# Designing a nanobody against an ABM domain-containing protein

The site on this ABM domain-containing protein from Rhodobacterales poses a mixed chemical problem. Its largely helical surface sets aromatic and aliphatic side chains among charged ones, so a binder must cover nonpolar atoms while compensating any charges it removes from water.

Target sequence: MGIARIRMIDFFNAEDSHAFEKEYVKIAGSLLPLATNLIMTRTSDESLLHIAIYNNEQDADASLAPIQKFMSEYQKLFKDTMYLHGPVSLNHVKLDEG

Starting nanobody sequence: EVQLLESGGGLVQPGGSLRLSCAASGRTDGIIRMAWFRQAPGKERELVSEIFSGGRTDYADSVKGRFTISRDNSKNTLYLQMNSLKPEDTAVYYCNASEIGLVGPIDYWGQGTLVTVSS

This is the structural model for those sequences.
């Protein structure tokens, strides 16, 4: 069963959040290559929610050090962060317009 | 890539002032942070001040209250106003710009400008 790792990031201001978002989306796939899904959504002008989904706990664990190191290197941009994780109980993906 | 060119260094008496400038050119749209570093002879390069794209600033304790970092986005230029200069401020000052990178920040550096504080 899949594992989700969830991070909410609050920024000090909108400009920092948009600058981070713009650059992070370019590298996210390379930072977390074991994730089956990477979802990032803007929850406000100053906040982002990031969800990484992995096939199993082993892949999720192997990805922890890279993301933790990345977050620490840019922590001066973040006013606050929150981390949650757990098993995925529903992941419905509808293939449209096939 | 980003090119950085510092100017404004020179010789100044203790208590005097200087304003450093750093002109940025090239692909600057990915820059999330700019900074001034300095390196005195025989010492390691150290952070003096930094400014983030949203305008927040930080300063080394040794320069707080004396130095002011600022940025003019219309000119792609970073400034460092240095007041109440002391002999220990003598160093080569480097402009730095950072982009988000996969394995740590991608940093760009200028060639440096020499500041000498001496009577």
């Amino acid at each position: 069963m899949g594992i989700a790792r969830i991070r909410m990031i609050d920024f000090f201001n909108a400009e920092d959040s948009h600058a981070f978002e713009k650059e992070y989306v370019k590298i996210a796939g390379s930072l977390l290559p074991l994730a089956t899904n990477l979802i990032m959504t803007r929850t406000s002008d100053e906040s982002l929610l990031h969800i990484a989904i992995y096939n199993n706990e082993q892949d999720a664990d192997a990805s922890l050090a890279p993301i933790q190191k990345f977050m620490s290197e840019y922590q001066k941009l973040f006013k606050d962060t929150m981390y949650l994780h757990g098993p995925v109980s529903l992941n419905h993906v509808k293939l449209d317009e096939g | 890539e980003v090119q950085l060119l510092e100017s404004g260094g020179g010789l100044v008496q203790p208590g005097g002032s200087l304003r450093l400038s750093c002109a940025a050119s090239g692909r600057t749209d990915g820059i999330i942070r700019m900074a001034w570093f300095r390196q005195a002879p025989g010492k390691e390069r150290e952070l003096v001040s930094e400014i983030f794209s949203g305008g927040r600033t930080d300063y080394a304790d040794s320069v707080k209250g004396r130095f002011t970092i600022s940025r003019d986005n219309s000119k792609n230029t970073l400034y460092l106003q240095m007041n109440s200069l002391k002999p220990e401020d003598t160093a080569v000052y480097y402009c730095n710009a950072s982009e988000i990178g996969l394995v740590g920040p991608i940093d760009y550096w200028g060639q440096g400008t020499l500041v000498t504080v001496s009577s």

All structures and binding effects described here are predicted, not measured. Numbering runs sequentially along each chain, without an antibody scheme. Each trial alters the best nanobody so far, the incumbent, and its substitutions carry forward only if it replaces that design. Substituted residues belong to the binder, and their contact partners to the target.

## 1. Gly30Leu and Phe52Asp

Gly30 in CDR1 grazes Glu23, while Phe52 in CDR2 rests against Lys76 and Leu77. What happens when they become leucine and aspartate?

The pair is predicted to weaken binding greatly, and no reliable binding geometry emerges. Aspartate probably covers Leu77 poorly, though either substitution could be responsible.

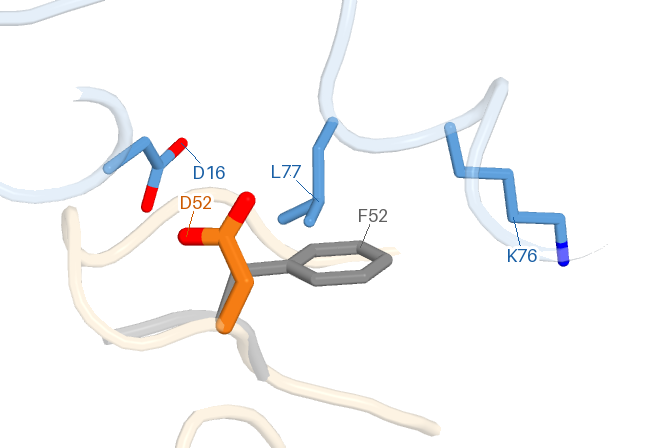
Phe52Asp overlaid on the earlier pose, with the old side chain gray, the new one orange, and target Asp16, Lys76 and Leu77 blue. Only one of the repeated predictions is pictured each time, with dashes for its possible hydrogen bonds; the description keeps to bonds found in a majority of the models.

## 2. Asp29Tyr and Ser53Gln

The backbone of Asp29 in CDR1 hydrogen-bonds to Lys22, and Ser53 in CDR2 to Asp16. Do larger side chains suit these positions?

The calculation strongly disfavors them and cannot place the nanobody with confidence. Contacts alone do not show which substitution matters.

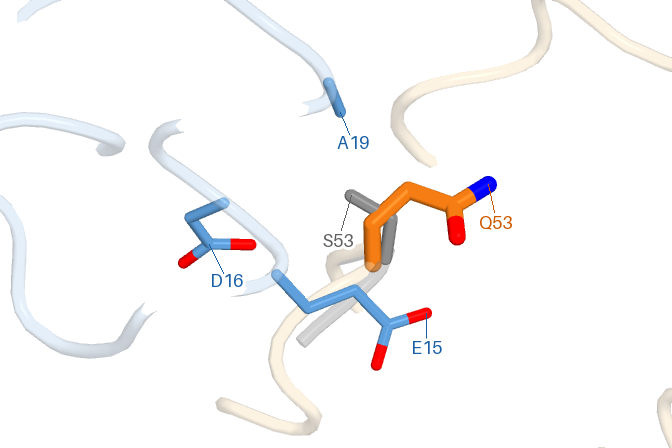
Ser53Gln overlaid on the earlier pose, near target Glu15, Asp16 and Ala19.

## 3. Arg56Lys

Arg56 in CDR2 touches Phe12, forms a salt bridge with Asp16 and hydrogen-bonds to the Lys76 backbone. Can lysine do the same work?

Lysine is computed to be very unfavorable, leaving the pose uncertain. Since charge is preserved, arginine's reach and its flat, hydrogen-bonding guanidinium group probably matter.

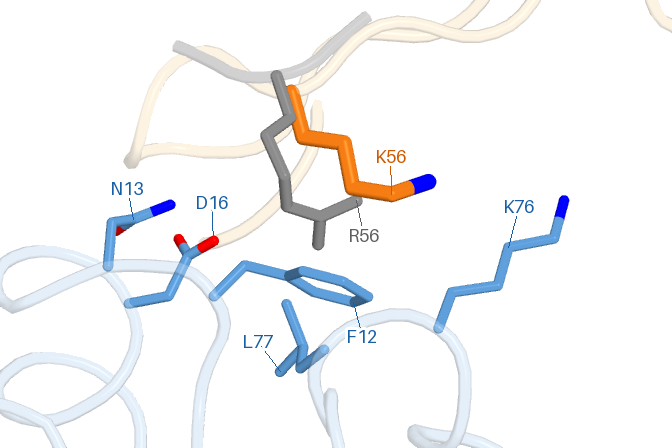
Arg56Lys beside target Phe12, Asp16 and Lys76.

## 4. Glu99Gln and Gly104Asn

In CDR3, Glu99 brushes Tyr74 and the Gly104 backbone hydrogen-bonds to Glu73. How do amide side chains fare here?

They are heavily disfavored by the calculation, with no dependable complex. The loop may need glycine's backbone freedom, but this trial also removes a charge.

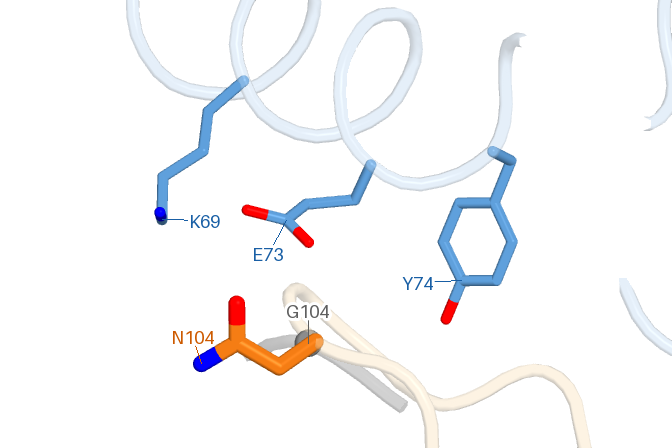
Gly104Asn beside target Lys69, Glu73 and Tyr74.

## 5. Ser53Ile

Ser53 hydrogen-bonds to Asp16. What follows from exchanging it for nonpolar isoleucine?

The substitution is predicted to strengthen binding, and this design becomes the incumbent. Ile53 lies against Glu15, suggesting that added packing outweighs the lost hydrogen bond. Even glutamate offers methylene groups for nonpolar contact.

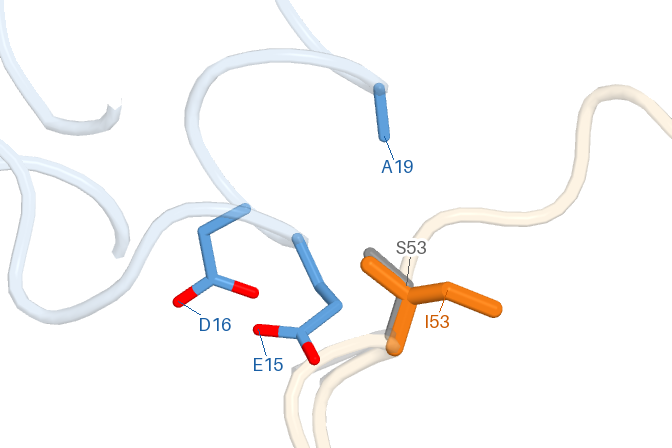
Ser53Ile beside target Glu15, Asp16 and Ala19.

## 6. Asp29Ser and Gly54Asp

Asp29 now holds Lys22 through both a backbone hydrogen bond and a salt bridge, while the backbone of Gly54 in CDR2 bonds to Asp16. What if the negative charge moves from position 29 to 54?

Predicted binding weakens sharply, and the pose is unresolved. Losing the salt bridge or adding an acid near Asp16 could each explain this.

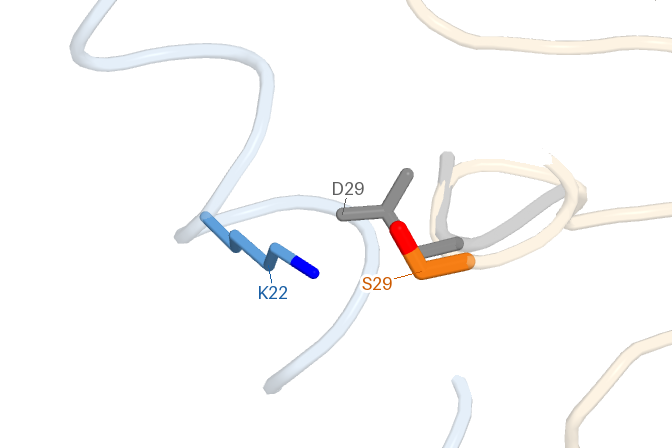
Asp29Ser overlaid on the earlier pose, near target Lys22.

## 7. Gly54Asp

What does aspartate alone do in place of Gly54, the backbone partner of Asp16?

It is computed to be highly unfavorable, again without a trustworthy pose. This substitution is therefore harmful even with Asp29 intact, plausibly through crowding or repulsion from Asp16.

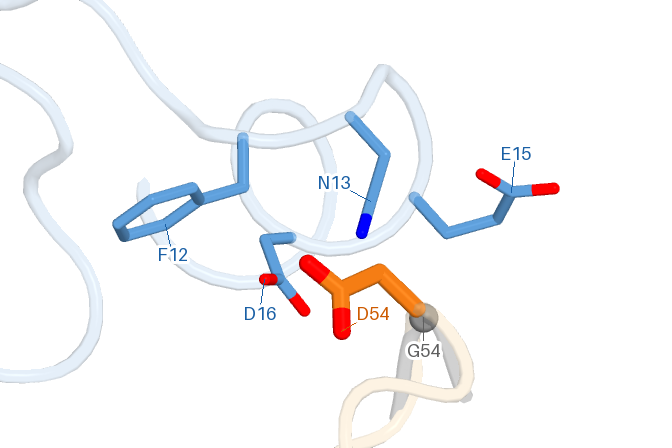
Gly54Asp overlaid on the earlier pose, near target Asn13, Glu15 and Asp16.

## 8. Gly30Arg and Asp58Leu

Gly30 scarcely reaches Glu23, and Asp58 in CDR2 has no consistent target contact. What do arginine and leucine bring?

The calculation favors the pair, and both join Ile53 in the incumbent. Arg30 lies against Glu23, although near the like charge of Lys26, and Leu58 grazes Lys76. A backbone hydrogen bond from binder Gly104 to Tyr74 disappears. Extra packing or removal of an acid may explain the gain, but neither substitution is tested alone.

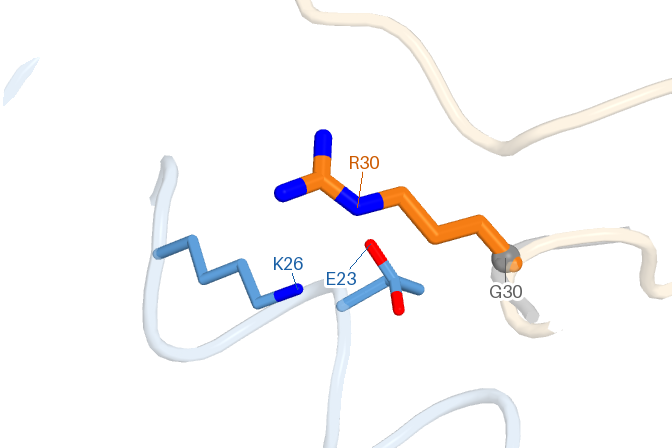
Gly30Arg beside target Glu23 and Lys26.

## 9. Ile100Val and Gly101Asp

In CDR3, Ile100 nestles among Phe20, Glu23, Phe70 and Tyr74, and the Gly101 backbone hydrogen-bonds to Tyr74. What comes of trimming the first and charging the second?

The combination is predicted to weaken binding severely, and no clear docking arrangement remains. Valine may underfill the aromatic cluster, or aspartate may disturb the loop.

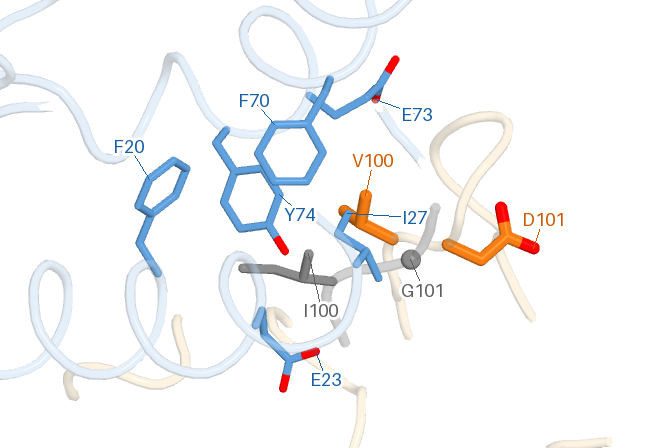
Ile100Val and Gly101Asp beside target Phe20, Glu23, Phe70 and Tyr74.

## 10. Leu102Glu and Pro105Thr

Further along CDR3, Leu102 meets target Ser30 and Leu31, while Pro105 meets Glu73 and Tyr74. Are more polar residues suitable?

Together they are strongly disfavored by the calculation, which finds no convincing pose. Charge beside Leu31 and loss of proline's rigidity are both possible costs.

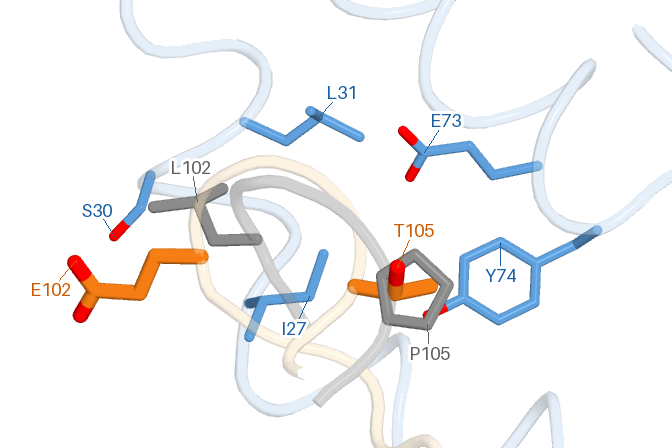
Leu102Glu and Pro105Thr beside target Ser30, Leu31, Glu73 and Tyr74.

## 11. Ile32Trp

Ile32 in CDR1 leans on Tyr74. How does a large aromatic side chain compare?

Tryptophan is computed to be very unfavorable. It reaches both Tyr74 and Leu77, and binder Gly104 regains its backbone bond to Tyr74, but binder Arg33 now approaches Lys76. That repulsion, or strain from the bulky ring, may outweigh the added contacts.

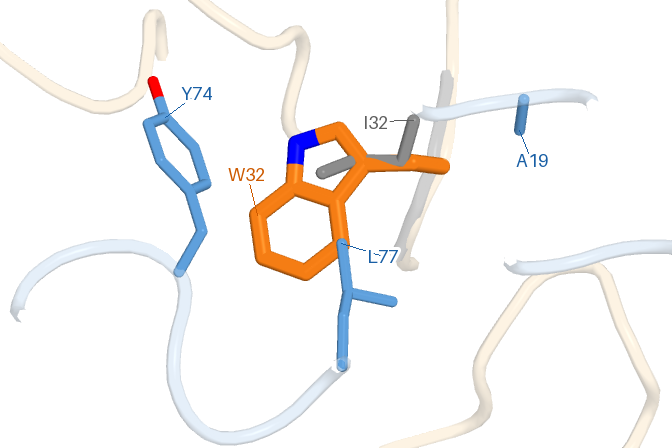
Ile32Trp beside target Ala19, Tyr74 and Leu77.

## 12. Arg56Val and Leu58Thr

In the incumbent, Arg56 touches Phe12 and bonds to the Lys76 backbone, while Leu58 skims Lys76. What do shorter, branched residues do?

They are predicted to weaken binding substantially. Val56 keeps the Phe12 contact without the hydrogen bond, and Thr58 settles against Lys76. Elsewhere in the binder, Arg30 gains a salt bridge to Glu23, Ile53 a contact with Ala19, and Gly54 a backbone bond to Asn13. However, binder Phe52 releases Lys76, and Gly101 and Pro105 lose Tyr74. The interface appears to shift at the expense of CDR3.

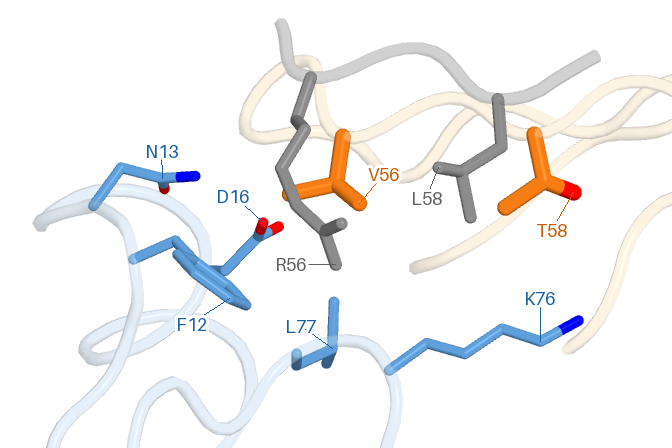
Arg56Val and Leu58Thr beside target Phe12, Asp16 and Lys76.

## 13. Gly101Gln

Gly101 bonds to Tyr74 through its backbone. Does adding a glutamine side chain matter?

The calculation strongly disfavors it, and the nanobody's placement becomes doubtful. This bond may depend on a close approach or loop shape that glycine allows.

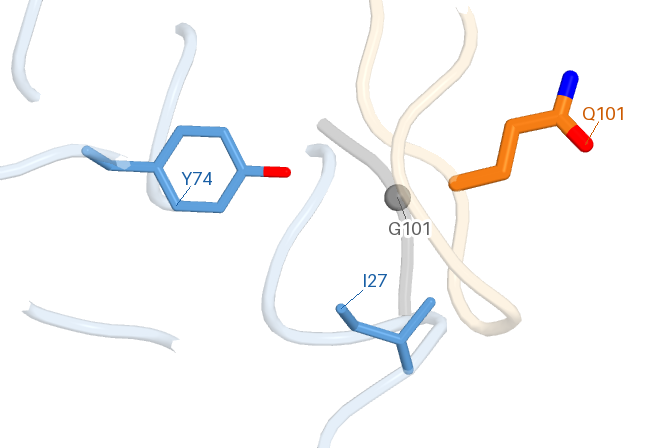
Gly101Gln overlaid on the earlier pose, near target Ile27 and Tyr74.

## 14. Arg56Lys and Pro105Leu

Arg56 spans Phe12 and the Lys76 backbone, and Pro105 lies against Glu73 and Tyr74. How do lysine and leucine perform together?

Predicted binding is much weaker, with no settled pose. Lysine was already costly alone, so leucine's own effect remains unknown.

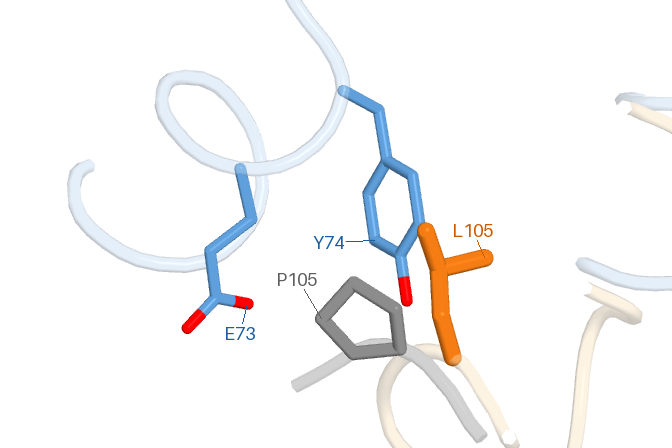
Pro105Leu overlaid on the earlier pose, near target Glu73 and Tyr74.

## 15. Ile53Gln

Ile53 now contacts both Glu15 and Asp16. Would glutamine, a hydrogen-bond donor, suit these acids?

It is computed to be highly unfavorable and yields no reliable complex. Compact nonpolar packing seems to serve better here than a long, flexible amide.

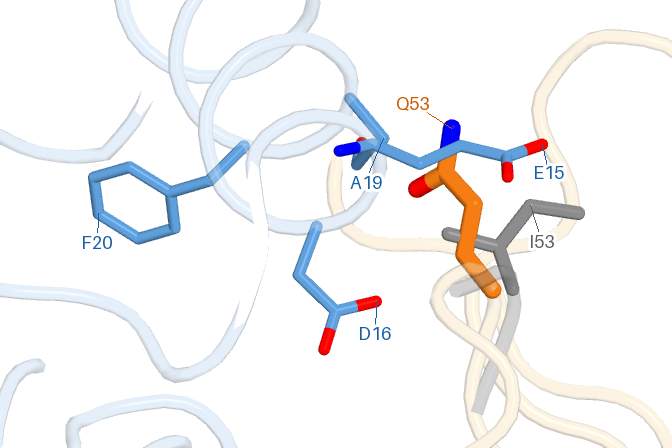
Ile53Gln overlaid on the earlier pose, near target Glu15, Asp16 and Ala19.

## 16. Ile32Val and Gly101Pro

Ile32 touches Tyr74, and the Gly101 backbone bonds to it. What happens with valine and proline?

The pair is heavily disfavored by the calculation, leaving the binding mode undefined. Proline restricts the backbone and lacks an amide hydrogen, making it a plausible cause, though valine may contribute.

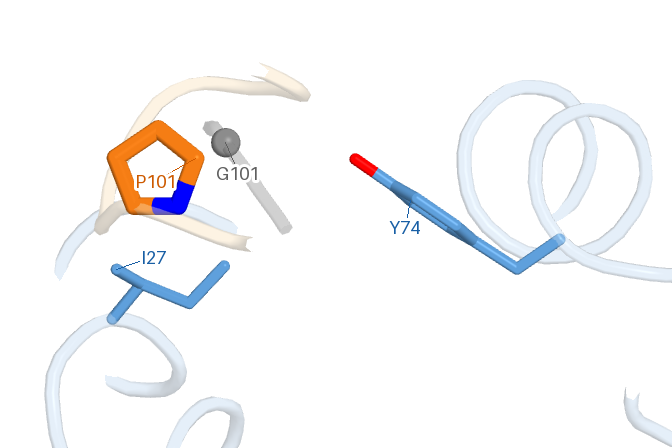
Gly101Pro overlaid on the earlier pose, near target Ile27 and Tyr74.

## 17. Phe52Leu and Gly54Ala

Phe52 covers Lys76 and Leu77, and the Gly54 backbone bonds to Asp16. How does CDR2 respond to leucine and alanine?

These substitutions are predicted to weaken binding greatly, and no credible pose results. Either the missing ring or the added methyl group could spoil a close fit.

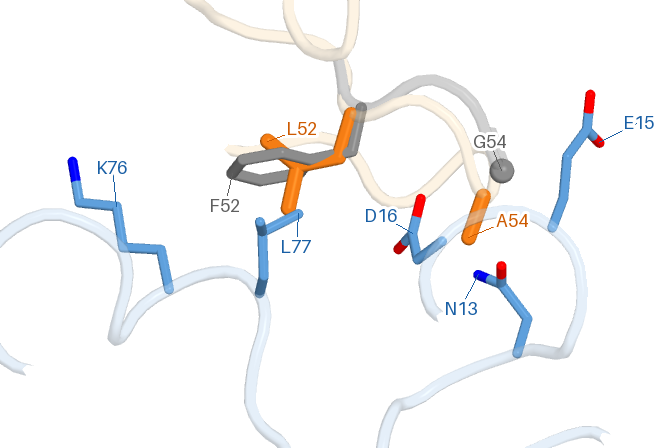
Phe52Leu and Gly54Ala overlaid on the earlier pose, near target Asp16, Lys76 and Leu77.

## 18. Ile100Trp

Ile100 contacts Glu23 and the aromatic Phe20, Phe70 and Tyr74. Does another aromatic residue belong among them?

Tryptophan is computed to be very unfavorable, with no secure placement on the target. The space probably cannot accommodate its broad, rigid ring system.

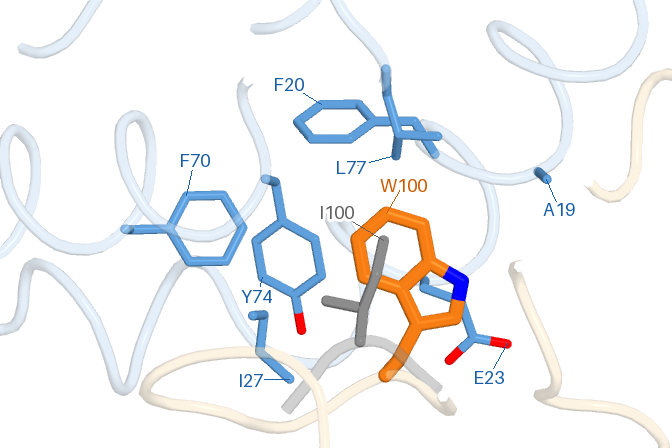
Ile100Trp beside target Phe20, Glu23, Phe70 and Tyr74.

## 19. Pro105Thr

Pro105 sits against Glu73 and Tyr74. What does threonine do when binder Leu102 is left intact?

The calculation strongly disfavors it, and the pose is again uncertain. Proline's ring likely provides both a contact surface and a restraint on CDR3.

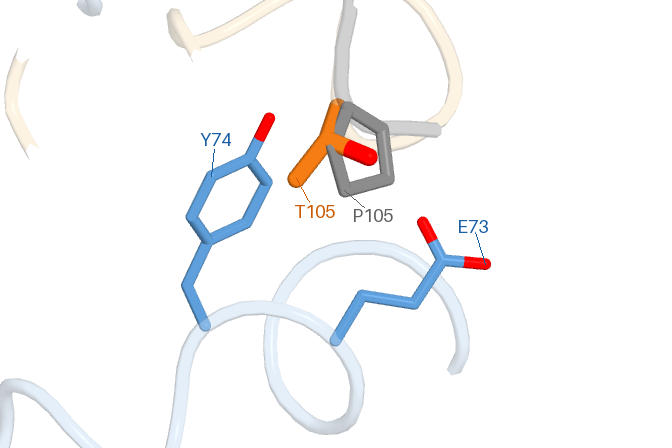
Pro105Thr beside target Glu73 and Tyr74.

## What this target wants from a binder

The best design carries Gly30Arg, Ser53Ile and Asp58Leu, from trials 5 and 8. It is computed to be far more favorable than the start, with a confidently modelled interface.

Final sequence: EVQLLESGGGLVQPGGSLRLSCAASGRTDRIIRMAWFRQAPGKERELVSEIFIGGRTLYADSVKGRFTISRDNSKNTLYLQMNSLKPEDTAVYYCNASEIGLVGPIDYWGQGTLVTVSS

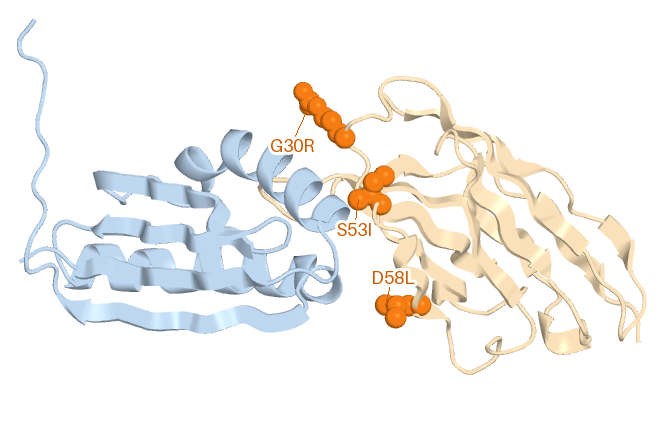
The final complex, with the target pale blue, the binder pale orange, and side chains that differ from the start as orange spheres.

The predictions favor a snug, nonpolar CDR3: Ile100 among the target's aromatic rings, Leu102 against Leu31, and Gly101 and Pro105 at Tyr74, supported by Ile32 from CDR1.

In CDR2, they favor isoleucine at 53 against Glu15 and Asp16, glycine at 54 for a backbone bond, and arginine at 56 to span Phe12 and the Lys76 backbone. The best model also keeps Phe52 over Lys76 and Leu77, along with salt bridges from binder Asp29 to Lys22 and binder Glu50 to Lys76. Arg30 and Leu58 are supported only as a pair.

The predictions argue against tryptophan at 32 or 100, glutamine at 53 or 101, aspartate at 54, lysine at 56 and threonine at 105. At this site, neither preserving a charge nor adding contacts ensures a favorable prediction.